# Fitting a nanobody to a helical patch on a plant phosphatase

A helical surface that mixes oily and polar side chains sets a binder two jobs at once. It has to cover the hydrophobic groups closely, and it has to offer partners to the neighbouring amides and charges that it cuts off from water. That was the problem posed by this site on a serine/threonine-protein phosphatase 5-like protein from rosids.

The target sequence, possibly a single domain: MLYCKGAAHKFTQAIELYTQAIELNDKNVVYYANRAFAHLRLEEYGSAIQDATKAIEVDPKYSKGYYRRGAAHLAMGKFKEALKDFQQVKKICPNDIDASKKLKEC

The starting nanobody: EVQLVESGGGLVQTGGSLRLSCTASGSLSEIYAMGWYRQVPGTQYELVAGISSSGLIIYEDSVKGRFTISRDNAKNTLYLQMNSLKPEDTGMYYCAGRLRGERRWSWGQGTQVTVSS

Here is the predicted structure of the unmutated complex.
């Protein structure tokens, strides 16, 4: 069964759940990174960058924060910013195959 | 306005199980998103598990594989099955939900879960 229509609803509802979690606990890096991912899937790149930047501020060693921000920058054609973020992902997780692929795209 | 009432909390030893229930005054199908949140007094709340009208299910990493969220729309009840309980799971557990078209979340009064060593 195809979930084409349900996919957008799924990410919108994820944003609501993580937004409530953040309102109650603004120091959990995972909530911000997951909300950034949901924004990415909805092609809301500005919001994704905002949340990914918050994740990085909460935990500068959490590689997914840089990955989410890099992905949003890349989608917007901001190749210098994306390169910088994916380089940081590789610094934290040298064996991240997805980050290596994204670096090539830059 | 929806009212949420939790039950099923209690004292259990490490490794034990509990099943929390959250009954809504309105239809669960009208609730856009629901979740279980927990707090040790004096600390911040944590999202434990969430479920949405579209069937999205999320879990906090520390409970994944041990806890199961589900709902029964006919009974207007949200469940949290908690297995392999640990002392770190101790806290006040709240059911929270948001109706379609509302910006504000409704909260239950909470049910205490205490896991002894």
């Amino acid at each position: 069964m195809l979930y084409c229509k349900g996919a957008a609803h799924k990410f919108t509802q994820a944003i609501e759940l993580y937004t409530q979690a953040i309102e109650l606990n603004d120091k959990n890096v995972v909530y911000y990174a997951n909300r950034a991912f949901a924004h990415l899937r909805l092609e809301e790149y500005g919001s994704a960058i905002q949340d990914a930047t918050k994740a990085i501020e909460v935990d500068p060693k959490y590689s997914k924060g840089y990955y989410r921000r890099g992905a949003a920058h890349l989608a917007m054609g901001k190749f210098k910013e994306a390169l910088k973020d994916f380089q940081q992902v590789k610094k934290i997780c040298p064996n991240d195959i997805d980050a290596s692929k994204k670096l090539k795209e830059c | 306005e929806v009212q949420l009432v939790e039950s099923g909390g209690g004292l259990v030893q490490t490794g034990g199980s509990l099943r929390l229930s959250c009954t809504a005054s309105g239809s669960l199908s009208e609730i856009y998103a629901m979740g279980w949140y927990r707090q040790v007094p004096g600390t911040q709340y944590e999202l434990v598990a969430g479920i949405s009208s579209s069937g999205l299910i999320i879990y906090e990493d520390s409970v994944k594989g041990r806890f199961t969220i589900s709902r029964d729309n006919a009974k207007n009840t949200l469940y949290l099955q908690m297995n392999s309980l640990k002392p770190e799971d101790t806290g006040m557990y709240y059911c929270a939900g948001r109706l379609r078209g509302e910006r504000r979340w409704s909260w239950g009064q909470g049910t205490q879960v205490t896991v002894s060593s």

All structures and binding effects described here were predicted by computation, and none was measured. Numbering runs sequentially along each chain rather than following an antibody scheme.

In the starting model, the binder's CDR loops gathered around target Q13, E16 and L17, while its framework covered the area around target A21, L24 and Y31. Each step applied a set of swaps to the reference, meaning the best design so far.

## Step 1: Y32S, L56V and I58L

For binding to the target, these swaps were predicted to be detrimental. In the reference, binder Y32 lay against target Q13 and E16, binder L56 against target K10, Q13 and A14, and binder I58 against target L17 and Y18. The variant had no reliable placement, but shrinking two of these side chains and reshaping the third may have loosened the fit.

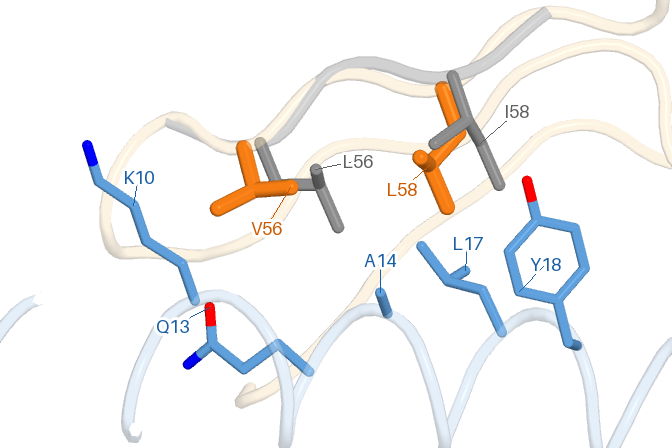
I58L and L56V beside target K10, Q13, L17 and Y18, with old side chains in gray, new ones in orange and target residues in blue. The close-ups each come from a single predicted structure, whose polar contacts are dashed; some don't hold up in repeat predictions, and the text doesn't count them.

## Step 2: Y32T, G50F and L56Q

Relative to the reference, this trio made the nanobody a poorer predicted binder. Binder G50, in CDR2, had only grazed target L17, and the model could not settle how the variant sat. Any packing added by phenylalanine may have been outweighed by losing the Y32 ring and making position 56 polar.

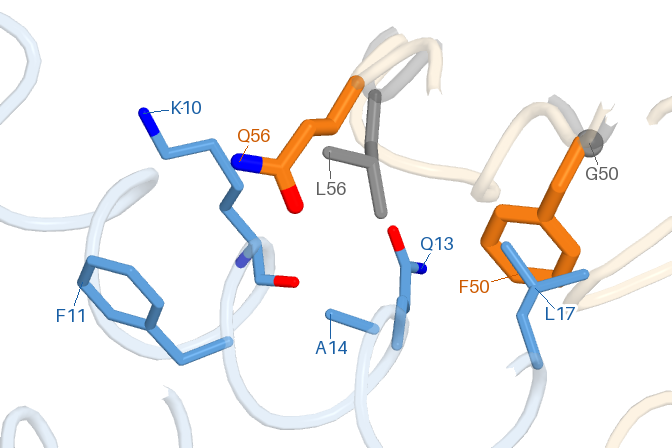
L56Q and G50F, overlaid on the reference pose, near target K10, Q13, A14 and L17.

## Step 3: S52Y, L56Q and R98Y

This variant was computed to be a weaker binder than the reference. Binder S52 had formed a hydrogen bond with target Q13, and R98 in CDR3 a salt bridge with target E16. No dependable complex emerged, though a bulky tyrosine would be unlikely to reproduce serine's short-reach bond.

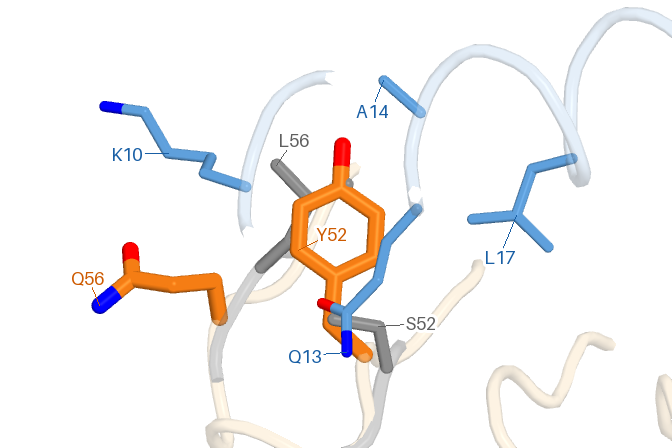
S52Y and L56Q with target K10, Q13, A14 and L17.

## Step 4: G50E and I58L

With these two swaps, the binder's modelled hold on the target was weaker. Both positions had faced target L17, a hydrophobic neighbour with nothing to offer a glutamate. Burying that charge was a plausible cost, although the new geometry remained uncertain.

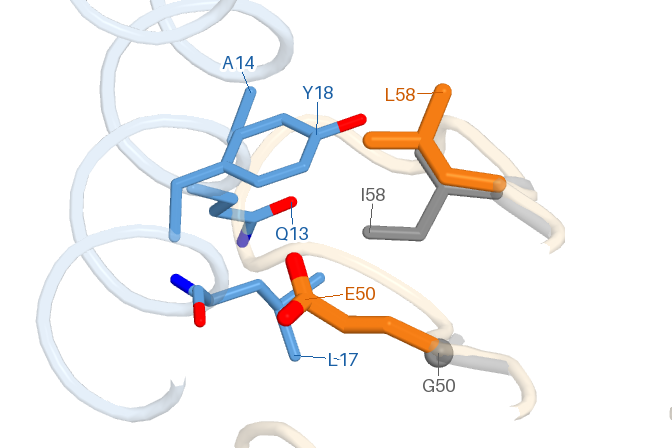
G50E and I58L, superimposed on the reference pose, beside target A14, L17 and Y18.

## Step 5: A33E, S54R and R98Y

Introduced together, these swaps were a predicted setback for binding. A33 in CDR1 had touched target L17, and binder S54 had hydrogen-bonded to target Q13. The variant could not be placed with confidence. An acid beside that leucine and an arginine near target K10 were both possible liabilities.

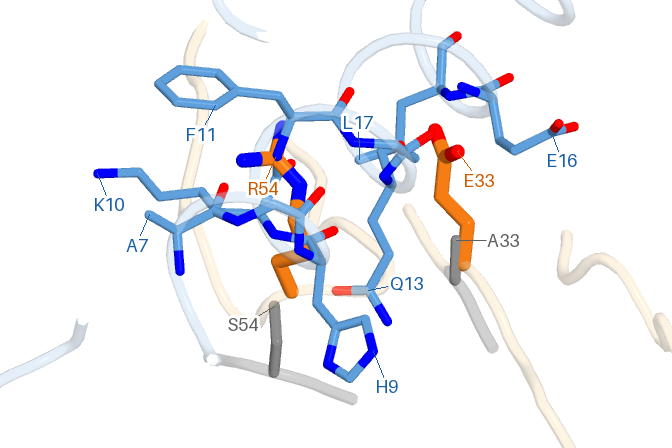
S54R and A33E, laid onto the reference pose, with target H9, K10, Q13, E16 and L17.

## Step 6: L56H and I58P

This pair was detrimental to computed binding. The two original CDR2 side chains had covered a strip of target helix from K10 to Y18. Histidine is more polar than leucine and proline constrains the backbone, so either could have disturbed that cover, but there was no trustworthy structure to check.

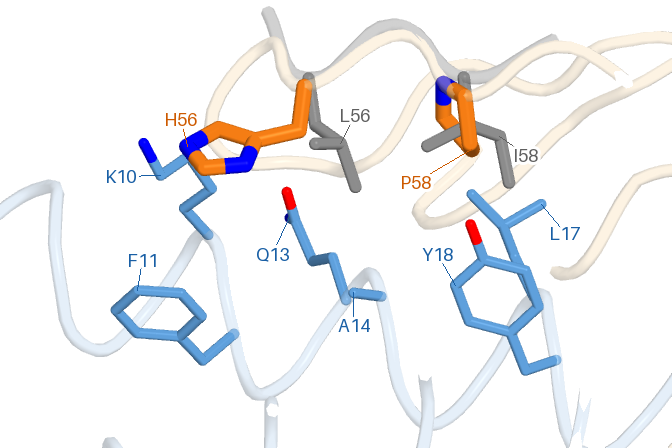
L56H and I58P, overlaid on the reference pose, along target K10, A14, L17 and Y18.

## Step 7: Y32R, S52E and L56Y

Compared with the reference, these swaps gave a poorer binder in the prediction. All three original residues had touched target Q13, so its surroundings changed in both size and charge. With the binding mode unresolved, no single swap could be blamed.

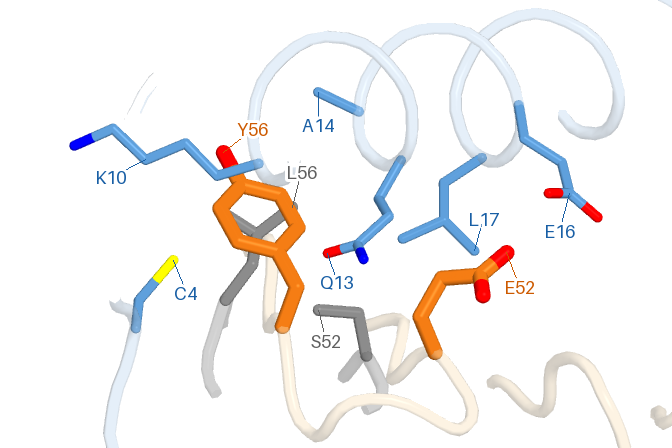
L56Y and S52E near target K10, Q13, E16 and L17.

## Step 8: G50S, S52D and I58L

The resulting variant was expected to bind more weakly than the reference. The swaps looked modest, but they put a hydroxyl near target L17, charged a partner of target Q13 and moved a branch point beside target Y18. The model gave no firm arrangement to show which mattered.

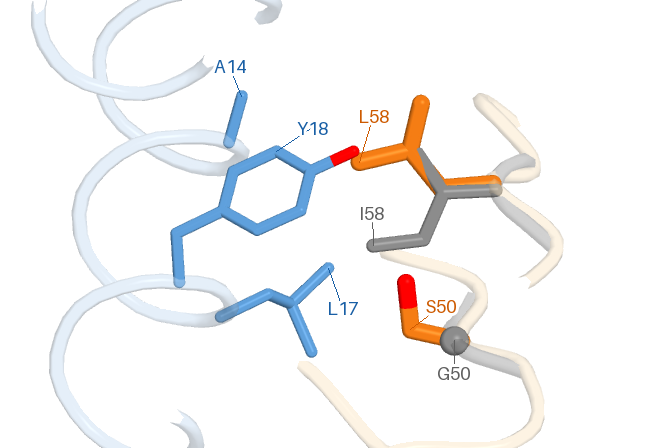
I58L and G50S, placed on the reference pose, with target A14, L17 and Y18.

## Step 9: A33W and L56I

In this variant, the binder's predicted grip was weaker, and its position on the target was unclear. Tryptophan may have been too large for the space where binder A33 met target L17. Isoleucine kept position 56 oily but changed its shape.

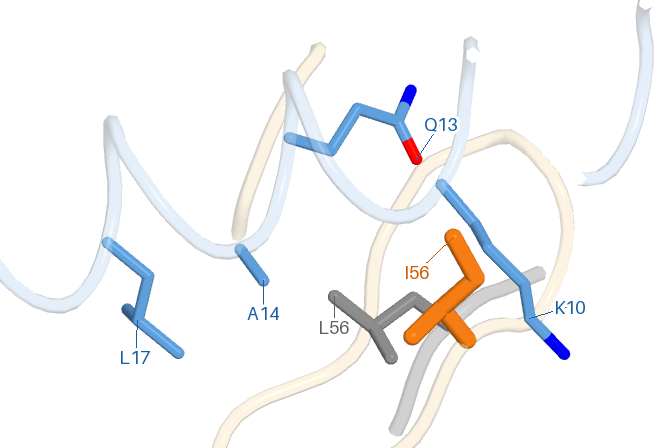
L56I beside target K10, Q13, A14 and L17.

## Step 10: I51V and S52D

These neighbouring CDR2 swaps set modelled binding back. Binder I51 had only brushed target L17, whereas binder S52 bonded directly to target Q13. That made S52D the likelier culprit, though it was never tested alone and the variant yielded no credible complex.

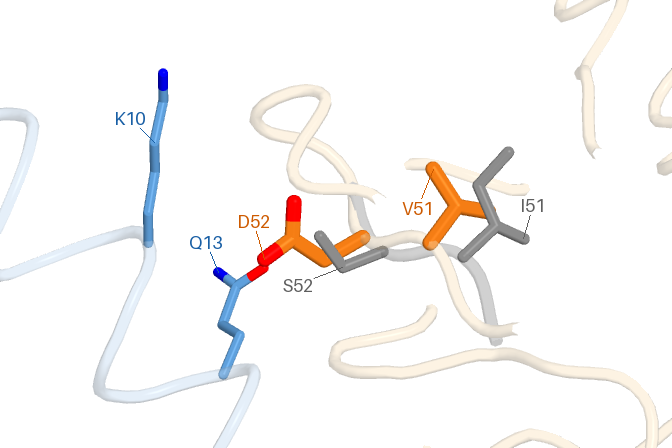
S52D and I51V with target K10 and Q13.

## Step 11: Y32E, S54R and I58D

For predicted binding, this combination was harmful, leaving the starting design as the reference. The new contacts could not be determined. Judging from the old ones, binder E32 would have faced a like charge in target E16, and binder D58 would have brought an acid against hydrophobic target L17 and Y18.

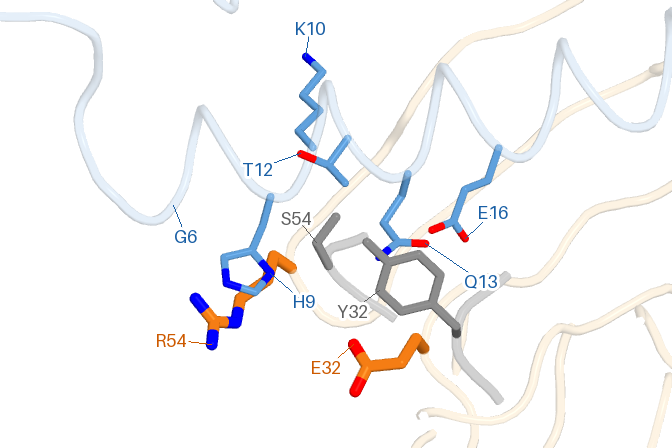
S54R and Y32E near target H9, K10, Q13 and E16.

## Step 12: A33L and R98N

Relative to the reference, these swaps made the nanobody a far better predicted binder. Where binder A33 had touched target L17, the longer leucine reached target Q13 and E16. Binder N98 gave up the salt bridge and only skimmed target E16, and a backbone hydrogen bond between binder S54 and target Q13 also disappeared.

Polar side chains have carbon stems, and leucine may have gained more by covering them than those bonds had been worth. A salt bridge often contributes little once the cost of stripping water from its charges is paid. Neither swap was isolated, so the credit belonged to the pair, and both were carried into the new reference.

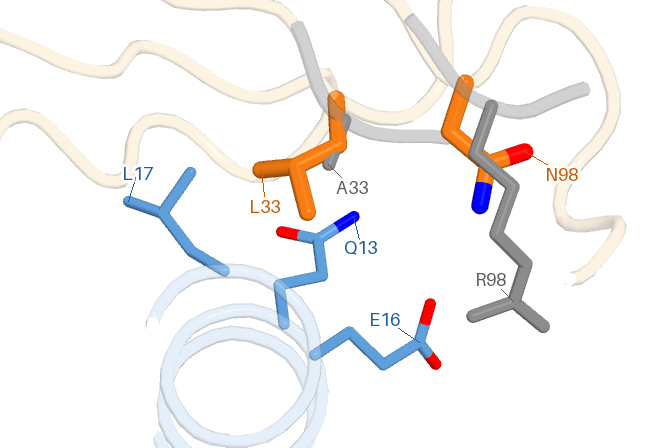
A33L and R98N with target Q13, E16 and L17.

## Step 13: L33W and L56Y

This variant was computed to be a much weaker binder than the new reference. The binder's two leucines had both rested on target Q13, and with aromatic rings in their place no convincing complex formed. Crowding was a reasonable guess, consistent with the tryptophan in step 9.

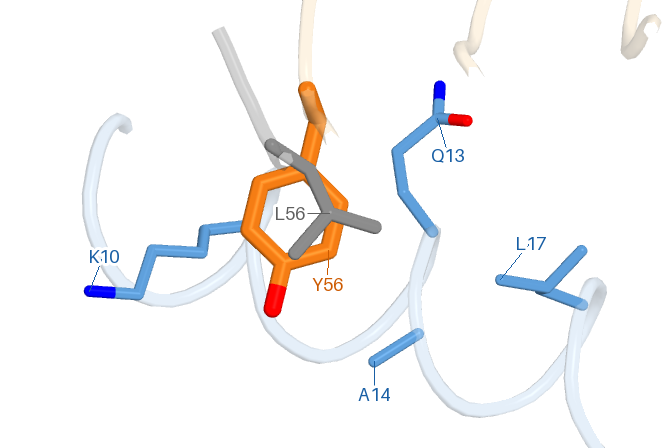
L56Y alongside target K10, Q13, A14 and L17.

## Step 14: S53D, N98R and L99K

With these swaps, the binder's expected hold was weaker, and it sat differently on the target. Binder S53 had hydrogen-bonded to target Q13, but aspartate found no lasting partner. The restored arginine paired with target E23 instead of E16, and binder position 99 made no steady contact before or after. Regaining a salt bridge apparently did not make up for the other changes.

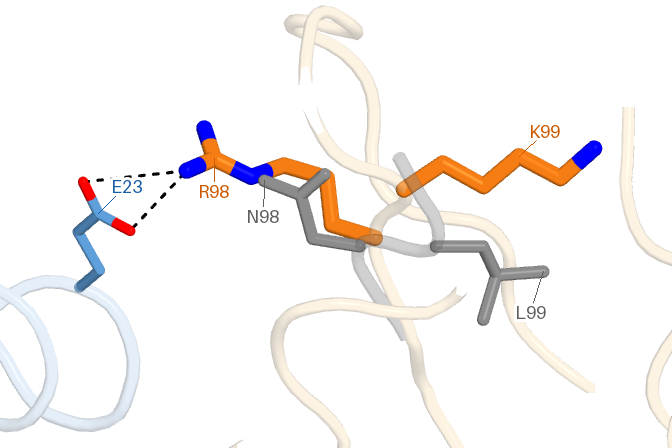
N98R and L99K with target E23, the earlier binder superimposed on the new pose.

## Step 15: Y32V, L33R and G50D

Introduced into the reference, this set was a large setback for predicted binding. Binder Y32 and L33 had jointly covered target Q13 and E16, with the tyrosine by now also hydrogen-bonding to that glutamate. The variant had no reliable placement. Dismantling this CDR1 pair while adding an acid near target L17 was a plausible cause.

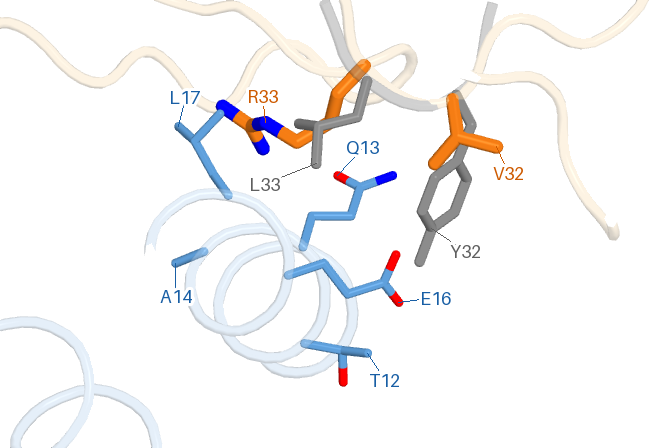
L33R and Y32V, laid onto the reference pose, near target Q13, E16 and L17.

## Step 16: S54D, I58V and L99Q

For binding to the target, these swaps were predicted to be beneficial. Binder D54 kept the hydrogen bond to target Q13 and added close contact with both that residue and target H9. Binder V58 stayed on target Y18 but let go of L17, while Q99, like the leucine before it, had no steady target partner. Elsewhere, binder N98 gained a hydrogen bond to target E16, and binder W105 settled against target L17.

Aspartate may have suited this end of the helix because target H9 and K10 make it welcoming to a negative charge. That would fit the losses in variants carrying S54R, although the contribution of D54 was never separated. All three swaps joined the reference.

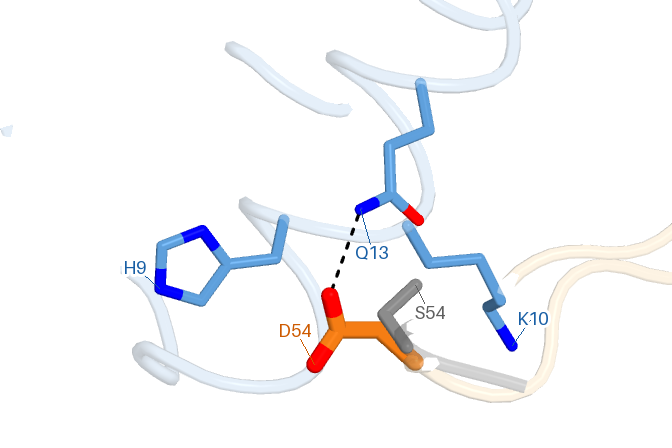
S54D beside target H9, K10 and Q13.

## Step 17: Y32A, L33M and L56F

Against the updated reference, this trio produced a far poorer modelled binder. Alanine lost the tyrosine's packing and its hydrogen bond to target E16, making only a backbone bond to target Q13. Binder M33 touched target Q13 and L17 but lacked the leucine's contact with E16, and binder F56 kept target K10 and A14 but left Q13.

The changes spread to unedited residues: binder D54 lost its hold on target Q13, and binder N98 its bond to target E16. This suggested that the surrounding packing helped keep those polar partners aligned.

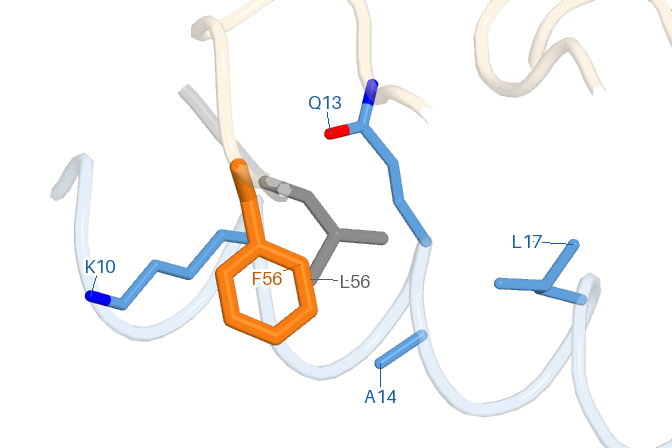
L56F with target K10, Q13, A14 and L17.

## Step 18: Y32R, G50F and L56I

This variant was a weaker predicted binder than the reference, despite several new contacts. Binder R32 traded the tyrosine's contacts for a salt bridge with target E16, binder F50 and V58 met target L17, and binder Y37 bonded to the backbone of target A21.

Meanwhile, binder I56 retained only target K10, binder S52 and D54 no longer nestled against target Q13, and binder V58 left target Y18. A ring could evidently fit at position 50, but the gains seemed not to repay the uncovering of target Q13.

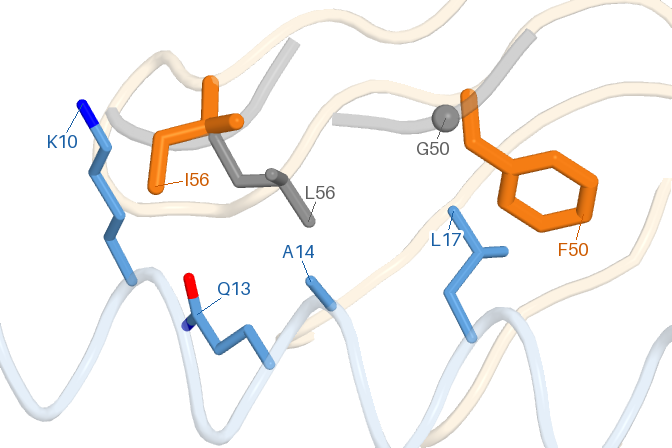
L56I and G50F near target K10, Q13, A14 and L17.

## Step 19: Y32N, G55Y and L56D

In this variant, the binder's computed hold was much weaker, and no well-defined complex emerged. Binder G55 had made only glancing contact with target K10, and replacing it may have strained the CDR2 turn. The other swaps exchanged two side chains that had covered target Q13 for short polar ones.

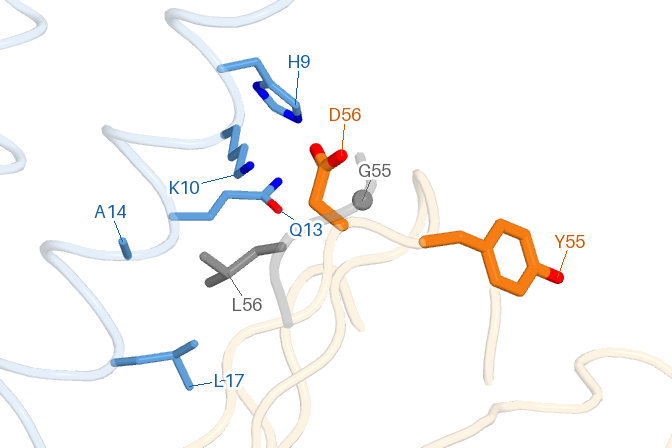
L56D and G55Y with target H9, K10, Q13 and A14.

## What this target wants from a binder

The best design was the one from step 16, carrying A33L, S54D, I58V, R98N and L99Q. It was predicted to bind far better than the start, and its interface was modelled with confidence.

The final sequence: EVQLVESGGGLVQTGGSLRLSCTASGSLSEIYLMGWYRQVPGTQYELVAGISSDGLIVYEDSVKGRFTISRDNAKNTLYLQMNSLKPEDTGMYYCAGNQRGERRWSWGQGTQVTVSS

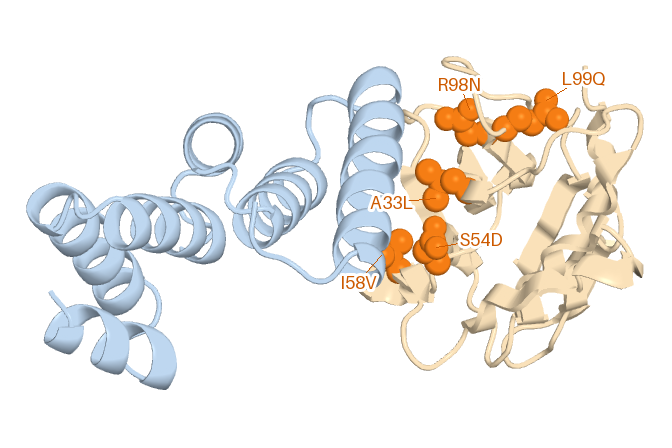
The whole final complex, with the target in pale blue, the binder in pale orange and side chains that differ from the start as orange spheres.

The predictions favored a close fit around target Q13 and E16. Binder Y32, L33 and L56 supplied the cover, with one aromatic ring and two medium-sized hydrophobic side chains. Short polar residues supplied further hydrogen bonds: binder S52 and D54 to target Q13, and binder N98 to target E16. A small branched side chain at binder position 58 was enough to meet target Y18.

The rest of the final interface was never varied, so its preferences remained untested. Binder Y37, Y45, L47, W105 and W107 formed a largely aromatic surface over target L17, Y18, Q20, A21, L24 and Y31, while binder Q44 and Y45 engaged target N25.

The predictions disfavored variants that replaced binder Y32, S52 or L56, put a charge at 33, 50 or 58, or placed tryptophan at 33 or arginine at 54. Because swaps always came in groups, these were trends rather than verdicts on single residues. Overall, the models preferred snug packing and short polar partners around target Q13 to a salt bridge that came without them.